# Reading a Mixed Greasy and Charged Surface on a RES Domain

The target is a RES domain-containing protein from bacteria, and the binder is a minibinder of 86 residues built from four helices. The site poses a chemical problem. Greasy side chains (F28, W99, M103, L104, and W15 and L56 in nearby loops) lie among several arginines (R9, R27, R31, R58, R101), with only a few acids such as D95 and E105. A binder has to cover the greasy surface without leaving the charges unanswered. The structures here are computed, and so is every verdict on binding, which is a prediction drawn from how well the modelled interface rates; nothing was measured.

Target sequence: MRFEGLVYRAHNPQWAWAPLSGEGARRFGGRFNPPGTPALYTALTPLGAIREASPLGRPMQPLTLCAYAVETDALFDATDPAARAAEGLRPADLDCPAWNREMLEGRVPASQALALRLAAAGYAALRVPSFAAGAMPAEDNIVFWAWGPGTPAQVTLIDEDGRLPTRPG

Starting binder sequence: SELEEAKKFLGYLIKLVNSIEALKSLRFKKFESIEDYINFLKKNRKKIKKSAKKEAKKNKKKRNAYKNLITFVEFLEEGLDDFPFQ

Predicted starting complex, target first:
């Protein structure tokens, strides 16, 4: 489906020079990407982005918060009941709280399997509810599997003032 | 819940650390919070990485588990912003 709007990411200031990096998700994997596959995890609200980046049970660490303009025709909206029904999605395909442990045990989490299937079908992005502790209803996230030049999703940093640092050294 | 699953994931990583004989002086018997787990892993990251790399070479059955432990500790050390607990 078509999506035009703002998304947000909060990340470690040491990586603020690379605000569109999917490197952490590529190295470790994420709920919606296996290791080795780059992904960009974003939230539809600034507070949602901060919540996603904050370590559970610890004081919030310093964060850089960025806004990004998004334009794509290739989004799958898993918050839409009709879209879920059409794809036969179960709640466990989205809310897969054990995805980390399942990977460690050598299994493919249901959420990662869903992501691979949607990407193979030509989707560049997935909209899901936030599963973070303390998330409000309608605090959604968008995960991108393609967001660079020449991809079906345009994700553009908003930094008109040039405030972000440049690559060290 | 996400909190409970995060504790189970971190608990599994601690079990891997505790299974390494070279790290017996670091064995931690009790965690009260996710912060306790994270702080333990960060505090001991260098020793954990060194010993886990050695274990990954000699323990074929748990090789991938030790590699994932190393990757997570490196994530904590490098502060990569792309790793959510979602």
């Amino acid at each position: 489906m078509r999506f035009e709007g703002l998304v947000y990411r909060a990340h470690n200031p040491q990586w603020a020079w690379a605000p569109l990096s999917g490197e952490g998700a590529r190295r470790f994997g994420g709920r919606f990407n296996p290791p080795g596959t780059p992904a960009l995890y974003t939230a539809l609200t600034p507070l949602g982005a901060i919540r996603e980046a904050s370590p559970l049970g610890r004081p919030m660490q310093p964060l850089t918060l960025c806004a990004y303009a998004v334009e794509t025709d290739a989004l799958f909206d898993a918050t839409d009941p009709a879209a879920r029904a059409a794809e036969g999605l179960r709640p466990a395909d989205l809310d897969c709280p054990a995805w980390n442990r399942e990977m460690l045990e050598g299994r493919v989490p249901a959420s990662q399997a869903l992501a691979l299937r949607l990407a193979a079908a030509g989707y560049a992005a997935l909209r899901v509810p936030s599963f973070a502790a303390g998330a409000m209803p309608a605090e959604d996230n968008i995960v991108f599997w393609a967001w660079g030049p020449g991809t079906p999703a345009q994700v553009t940093l908003i930094d008109e003032d040039g405030r972000l640092p440049t690559r060290p050294g | 819940s996400e909190l409970e699953e995060a504790k189970k994931f971190l608990g599994y990583l601690i079990k891997l650390v505790n299974s390494i004989e070279a790290l017996k002086s670091l064995r931690f018997k009790k965690f009260e919070s996710i912060e306790d787990y994270i702080n333990f892993l960060k505090k001991n990251r260098k020793k954990i990485k060194k010993s886990a790399k050695k274990e990954a070479k000699k323990n074929k059955k748990k090789r991938n588990a030790y590699k994932n432990l190393i990757t997570f500790v490196e994530f904590l050390e490098e502060g990569l912003d792309d790793f959510p607990f979602q």

Each mutant was built on the working design, meaning the best design so far, and compared with it. The starting binder had no reliably placed model on the target, so for the earliest mutants there are no "before" contacts to describe.

## The loop before helix 4, and the outer faces of the helices

The first mutant combined N39R in helix 2, G79Q in the loop before helix 4, and F83T in helix 4. Predicted affinity was essentially unchanged, and the working design stayed as it was. In the model, the backbone of binder Q79 hydrogen-bonded to target N12 and W15, while R39 and T83 found no lasting partner. Since the contact at position 79 came from the backbone, the new glutamine side chain added nothing visible, which may be why so little changed.

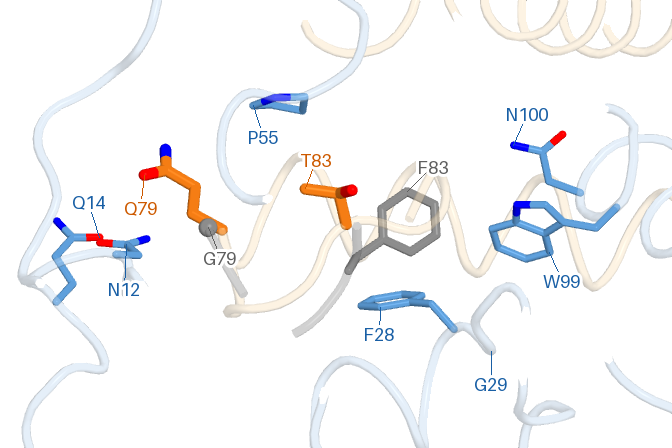
Close-up of G79Q and F83T, with the old side chains in gray, the new ones in orange and target residues, including N12, W99 and N100, in blue. The close-ups each come from a single predicted structure, whose polar contacts are dashed; the text goes by what most predictions agree on, which may be fewer bonds.

The second mutant carried E5K in helix 1 and L80N in helix 4. The modelled interaction got weaker, and neither mutation was kept. No trustworthy placement emerged, so contacts can't explain the result. One tentative reading is that E5K swapped a negative charge for a positive one, a poor match for a site rich in arginine.

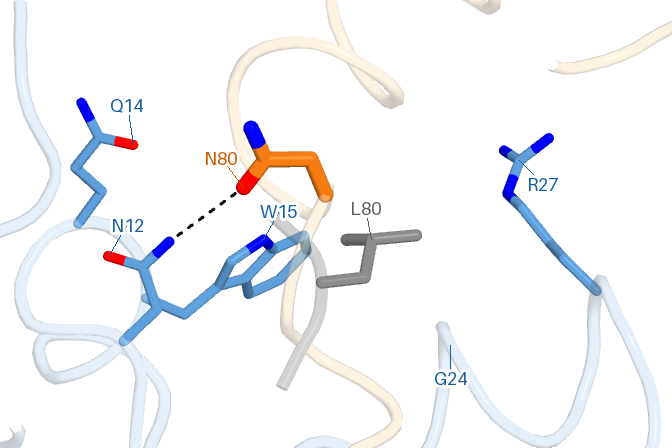
Close-up of L80N, with target residues N12, Q14, W15, G24 and R27.

Next came E2M in helix 1, I38Y in helix 2 and D81L in helix 4. Predicted affinity again held level, and the working design did not change. Binder Y38 hydrogen-bonded to target R58 and lay against it. M2 only grazed R31, L56, F131 and A133, and L81 had no stable contact. The gain at R58 was perhaps too small to matter alone.

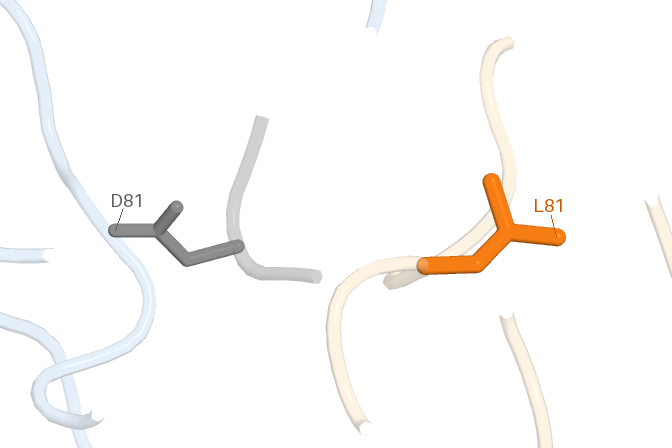
Close-up of D81L, with the old binder laid onto the new pose; no target residue is close enough to be drawn.

I34R in helix 2 was then paired with G79T in the loop. The modelled interaction weakened, and both mutations were dropped. The complex could not be placed dependably, so the cause stays open, though I34R did exchange a greasy side chain for a positive charge near a surface already rich in positive charge.

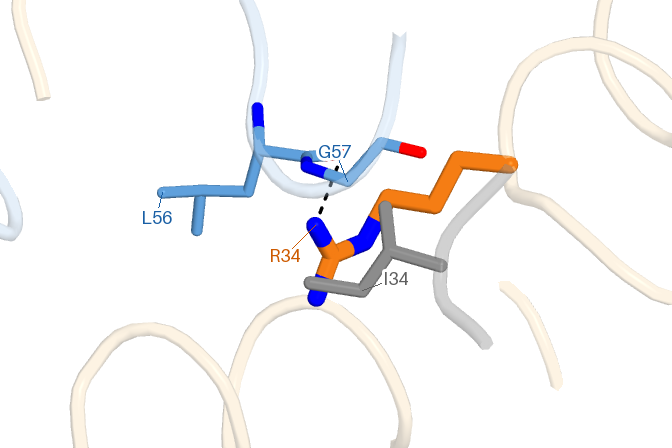
Close-up of I34R, with target residues L56 and G57.

## Helix 4 and the end of helix 3

The following mutant changed two neighbours in helix 4, F83Y and P84I. Predicted affinity increased, and both mutations entered the working design. The side chain of Y83 hydrogen-bonded to the backbone of target A10. I84 packed against target F28, and its backbone hydrogen-bonded to N100. A plausible reason is that tyrosine keeps an aromatic ring while adding a polar hydroxyl, and isoleucine offers greasy surface to F28. The two arrived together, so their shares can't be separated.

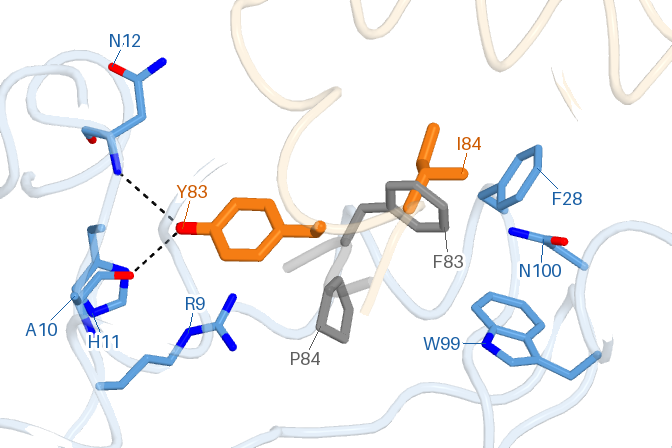
Close-up of F83Y and P84I, with target residues including R9, A10, F28 and N100.

With the complex now placed, old contacts could be compared with new ones. E74K and E78Y, at the end of helix 3, were combined with G79D in the adjoining loop. The modelled interaction became weaker, and the working design was retained. In that design, E74 and E78 both formed salt bridges with target R27. E78 also packed on W15 and hydrogen-bonded to it through its backbone, and the backbone of G79 did the same to N12. The mutant had no dependable placement. The likeliest inference is charge: neither lysine nor tyrosine can supply the negative charge that R27 had been paired with.

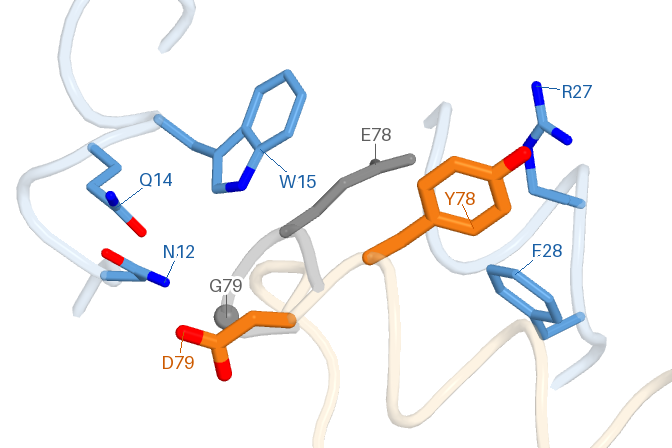
Close-up of E78Y and G79D, with target residues N12, Q14, W15, R27 and F28.

## Position 68, facing F28, N100 and L104

N68R was a single mutation in the middle of helix 3. Predicted affinity increased by a large margin, and R68 was carried forward. N68 had packed on target F28 and L104. R68 kept both contacts, added packing on M103, and made side-chain hydrogen bonds to N100 and to the backbone of F28. Arginine is both long and polar, which probably let it cover greasy surface and satisfy polar groups at once. Elsewhere, binder E2 gained a salt bridge with target R31 but also came near the like charge of D95, and F72 packed on F28. Y12 lost its packing on E105.

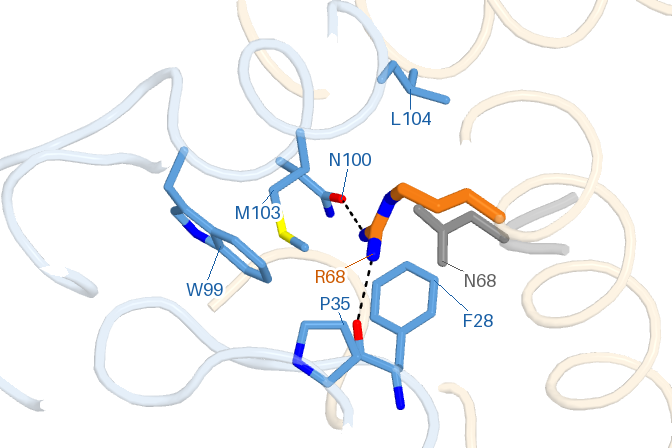
Close-up of N68R, with target residues F28, P35, W99, N100, M103 and L104.

The same position was changed again, this time as R68P. The modelled interaction became far weaker, and R68 stayed. Only packing on target L104 survived; both hydrogen bonds and the contacts with F28 and M103 vanished. Nearby, binder L13 no longer packed on L104, nor F72 on F28. Proline's short, nonpolar side chain probably could not replace what arginine had been doing.

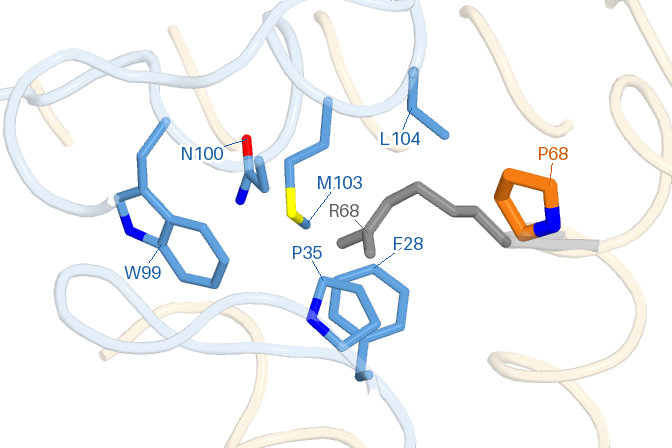
Close-up of R68P, with target residues F28, P35, W99, N100, M103 and L104.

## Helix 1 beside R101, L104 and E105

Y12K in helix 1 was joined by I38L in helix 2. Predicted affinity barely moved, so the working design was left alone. Y12 had packed on target L104. K12 kept that contact, packed on R101 as well, and formed a salt bridge with E105, where its positive charge met a negative one. L38 stayed against R58, much as I38 had. Against those gains, I34 lost its packing on R58, Y83 its packing on G24, and Q86 a backbone hydrogen bond to W99. The gains and losses may simply have cancelled.

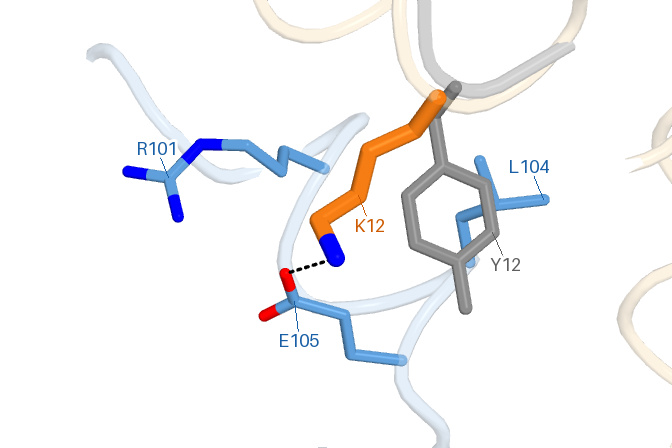
Close-up of Y12K, with target residues R101, L104 and E105.

Y12K returned with two helix 2 mutations, Y37E and S51A. The modelled interaction weakened, and none of the three was kept. K12 again formed its salt bridge with target E105, while positions 37 and 51 had no lasting contact before or after. Y83 lost a hydrogen bond to R9 and its packing on G24, and I34 left R58; Q86 gained packing on E52. The lost contacts fit the decline, but they don't show which mutation was responsible.

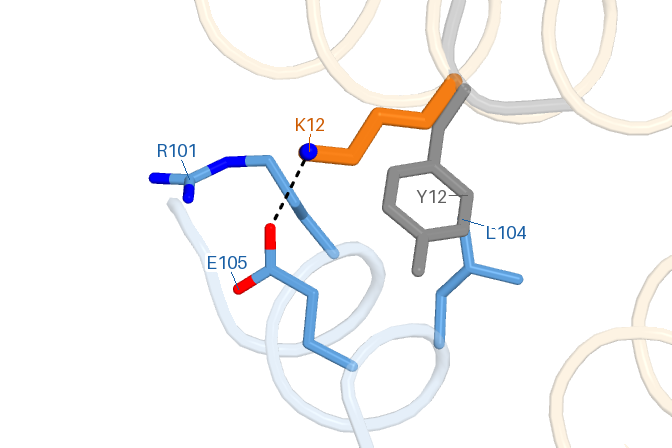
Close-up of Y12K in the mutant with Y37E and S51A, with target residues R101, L104 and E105.

## Position 68 with an aromatic side chain

R68F was another single mutation in helix 3. Predicted affinity decreased, and arginine was kept. F68 still packed on target F28, M103 and L104 and added P35, but both of arginine's hydrogen bonds were gone. Greasy contact alone was apparently not enough here; a phenylalanine side chain has no polar group to offer N100 or the backbone of F28. There were also shifts farther away, including the loss of F85's packing on L56 and of Q86's backbone hydrogen bond to W99.

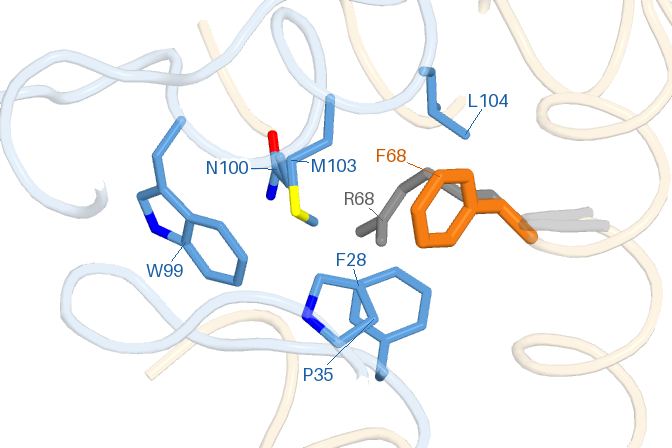
Close-up of R68F, with target residues F28, P35, W99, N100, M103 and L104.

## Both ends of the chain, against the arginines

The next mutant spanned both ends of the binder: E5F and A6I in helix 1, with Y83V in helix 4. The modelled interaction became far weaker, and the working design stood. E5 had packed on target P97 and A98 and formed a salt bridge with R101; F5 kept the packing only. I6 packed on L56, which A6 had merely brushed. Y83 had hydrogen-bonded to R9 and packed on R9, G24 and A25, whereas V83 touched only G24. E2 also lost its salt bridge with R31. Taken together, the added greasy contact probably did not repay the lost polar ones, though no single mutation can be blamed.

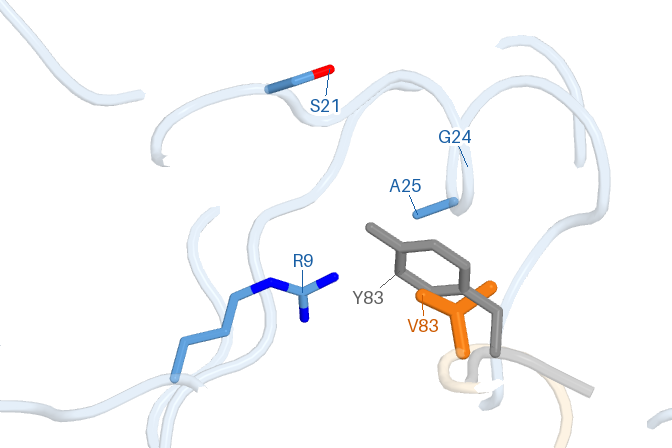
Close-up of Y83V, with target residues R9, S21, G24 and A25.

L13Y in helix 1, I34K in helix 2 and E78I in helix 3 were then combined. Predicted affinity fell sharply, and all three were set aside. In the working design, L13 packed on target L104, I34 packed on L56 and R58, and E78 held R27 in a salt bridge while its backbone hydrogen-bonded to W15. The mutant's placement was not reliable enough to show what replaced these contacts. Isoleucine, being uncharged, could not have kept the salt bridge with R27, but the other two mutations may matter as much.

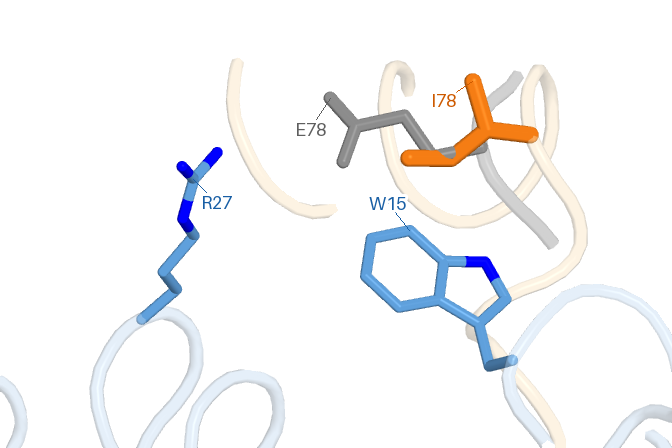
Close-up of E78I, with target residues W15 and R27.

## Helix 1, helix 3 and the binder's far loop

Y12K and Y37E appeared again, now with T71I in helix 3. Predicted affinity increased, and all three mutations joined the working design. K12 packed on target R101, L104 and E105 and kept its salt bridge with E105. E37 touched nothing stable. Position 71 packed on F28 before and after, but isoleucine gives that aromatic ring a greasier neighbour than threonine does, which may have helped. The earlier, weaker mutant with Y12K and Y37E had S51A in place of T71I, so either the presence of I71 or the absence of A51 could account for the difference.

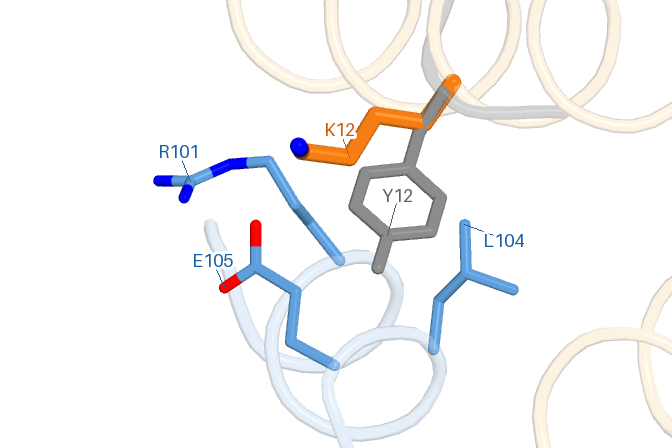
Close-up of Y12K in the mutant with Y37E and T71I, with target residues R101, L104 and E105.

Binder F28K, in a loop and not to be confused with the target's own F28, was paired with I38L in helix 2. The modelled interaction grew stronger, and both mutations were carried forward. Their own contacts don't explain it: position 28 had no stable contact with either side chain, and L38 touched target R58 more lightly than I38 had. The changes lay elsewhere. D82 formed a salt bridge with R9, F9 packed on R101 and Y83 packed on G24, while Q86 lost its contacts with E52. The new pairing of opposite charges at R9 may have contributed.

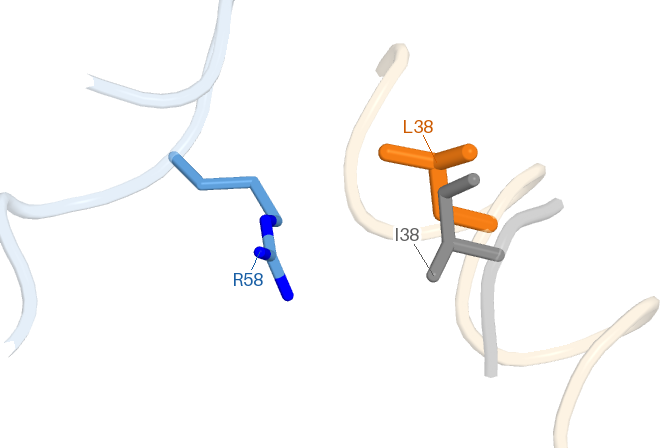
Close-up of I38L, with target residue R58.

A65S and F75Y, both in helix 3, made up the following mutant. Predicted affinity decreased, and the working design was unchanged. S65 gained a side-chain hydrogen bond to the backbone of target L104, where A65 had only skimmed the surface. Y75 still packed on G24 and F28 but no longer on R27. Farther off, D82 lost its salt bridge with R9, F9 its packing on R101, and Y83 its hydrogen bond to R9, although Y83 gained one to the backbone of A10. The new polar contacts probably did not make up for those losses.

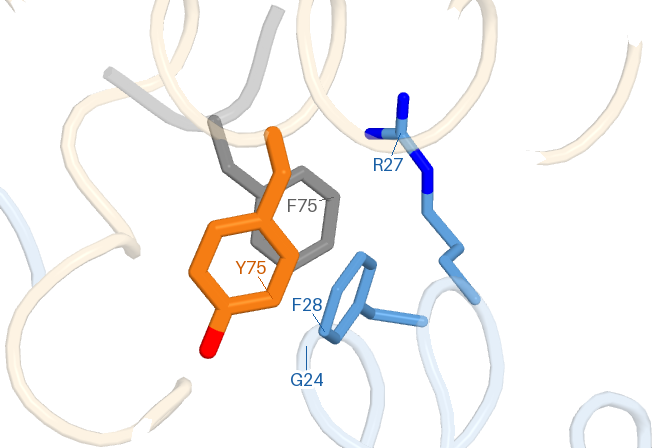
Close-up of F75Y, with target residues G24, R27 and F28.

## The assembled interface

The working design at this point was the best overall, with predicted affinity far above that of the starting binder. It carries Y12K, F28K, Y37E, I38L, N68R, T71I, F83Y and P84I.

Final binder sequence: SELEEAKKFLGKLIKLVNSIEALKSLRKKKFESIEDELNFLKKNRKKIKKSAKKEAKKNKKKRNAYKRLIIFVEFLEEGLDDYIFQ

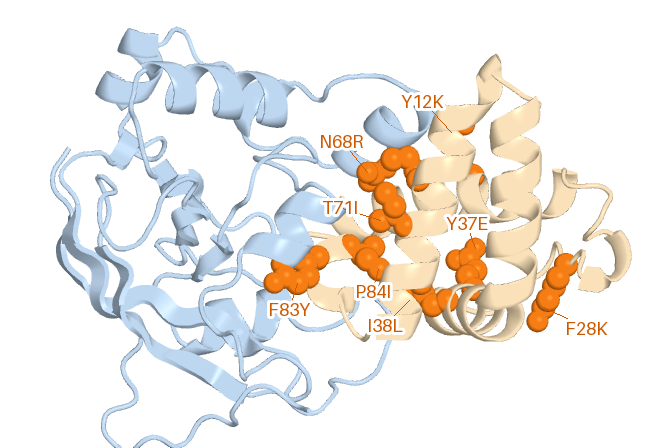
The whole final complex, with the target in pale blue, the binder in pale orange and the side chains that differ from the start shown as orange spheres.

## What this target wants from a binder

The predictions favor a binder whose helix 3 lies along target F28, N100, M103 and L104, with helices 1 and 4 on either side. Position 68 gives the clearest lesson, because each change there was made alone. It wants a long side chain that can both pack and hydrogen-bond. Arginine did both, asparagine and phenylalanine were predicted to be weaker, and proline was far weaker.

Around that centre, greasy side chains suit the greasy patches: I71, F72, F75 and I84 against F28, and L13 against L104. The support for I71 and I84 comes from mutants with several mutations, so it is suggestive only.

The arginines call for acids. In the final model E5 pairs with R101, E74 and E78 with R27, D81 with R58 and D82 with R9. Replacing E5, E74 or E78 always accompanied a weaker prediction, though never as a lone mutation. Lysine at position 12 answers E105 instead, but mutants carrying it came out level, weaker and stronger, so its salt bridge does not settle the matter. At position 83, tyrosine looks best, combining an aromatic ring with a polar group; threonine brought no gain, and valine appeared in a much weaker mutant.

The predictions advise against trading a charged or hydrogen-bonding contact for greasy surface alone, against putting positive charge at position 34, and against expecting a side chain at position 79 to help, since the glycine there already bonds through its backbone. Position 38 seems tolerant. And because F28K touched nothing in a mutant that improved, a contact list should be read as a partial explanation, not a complete one.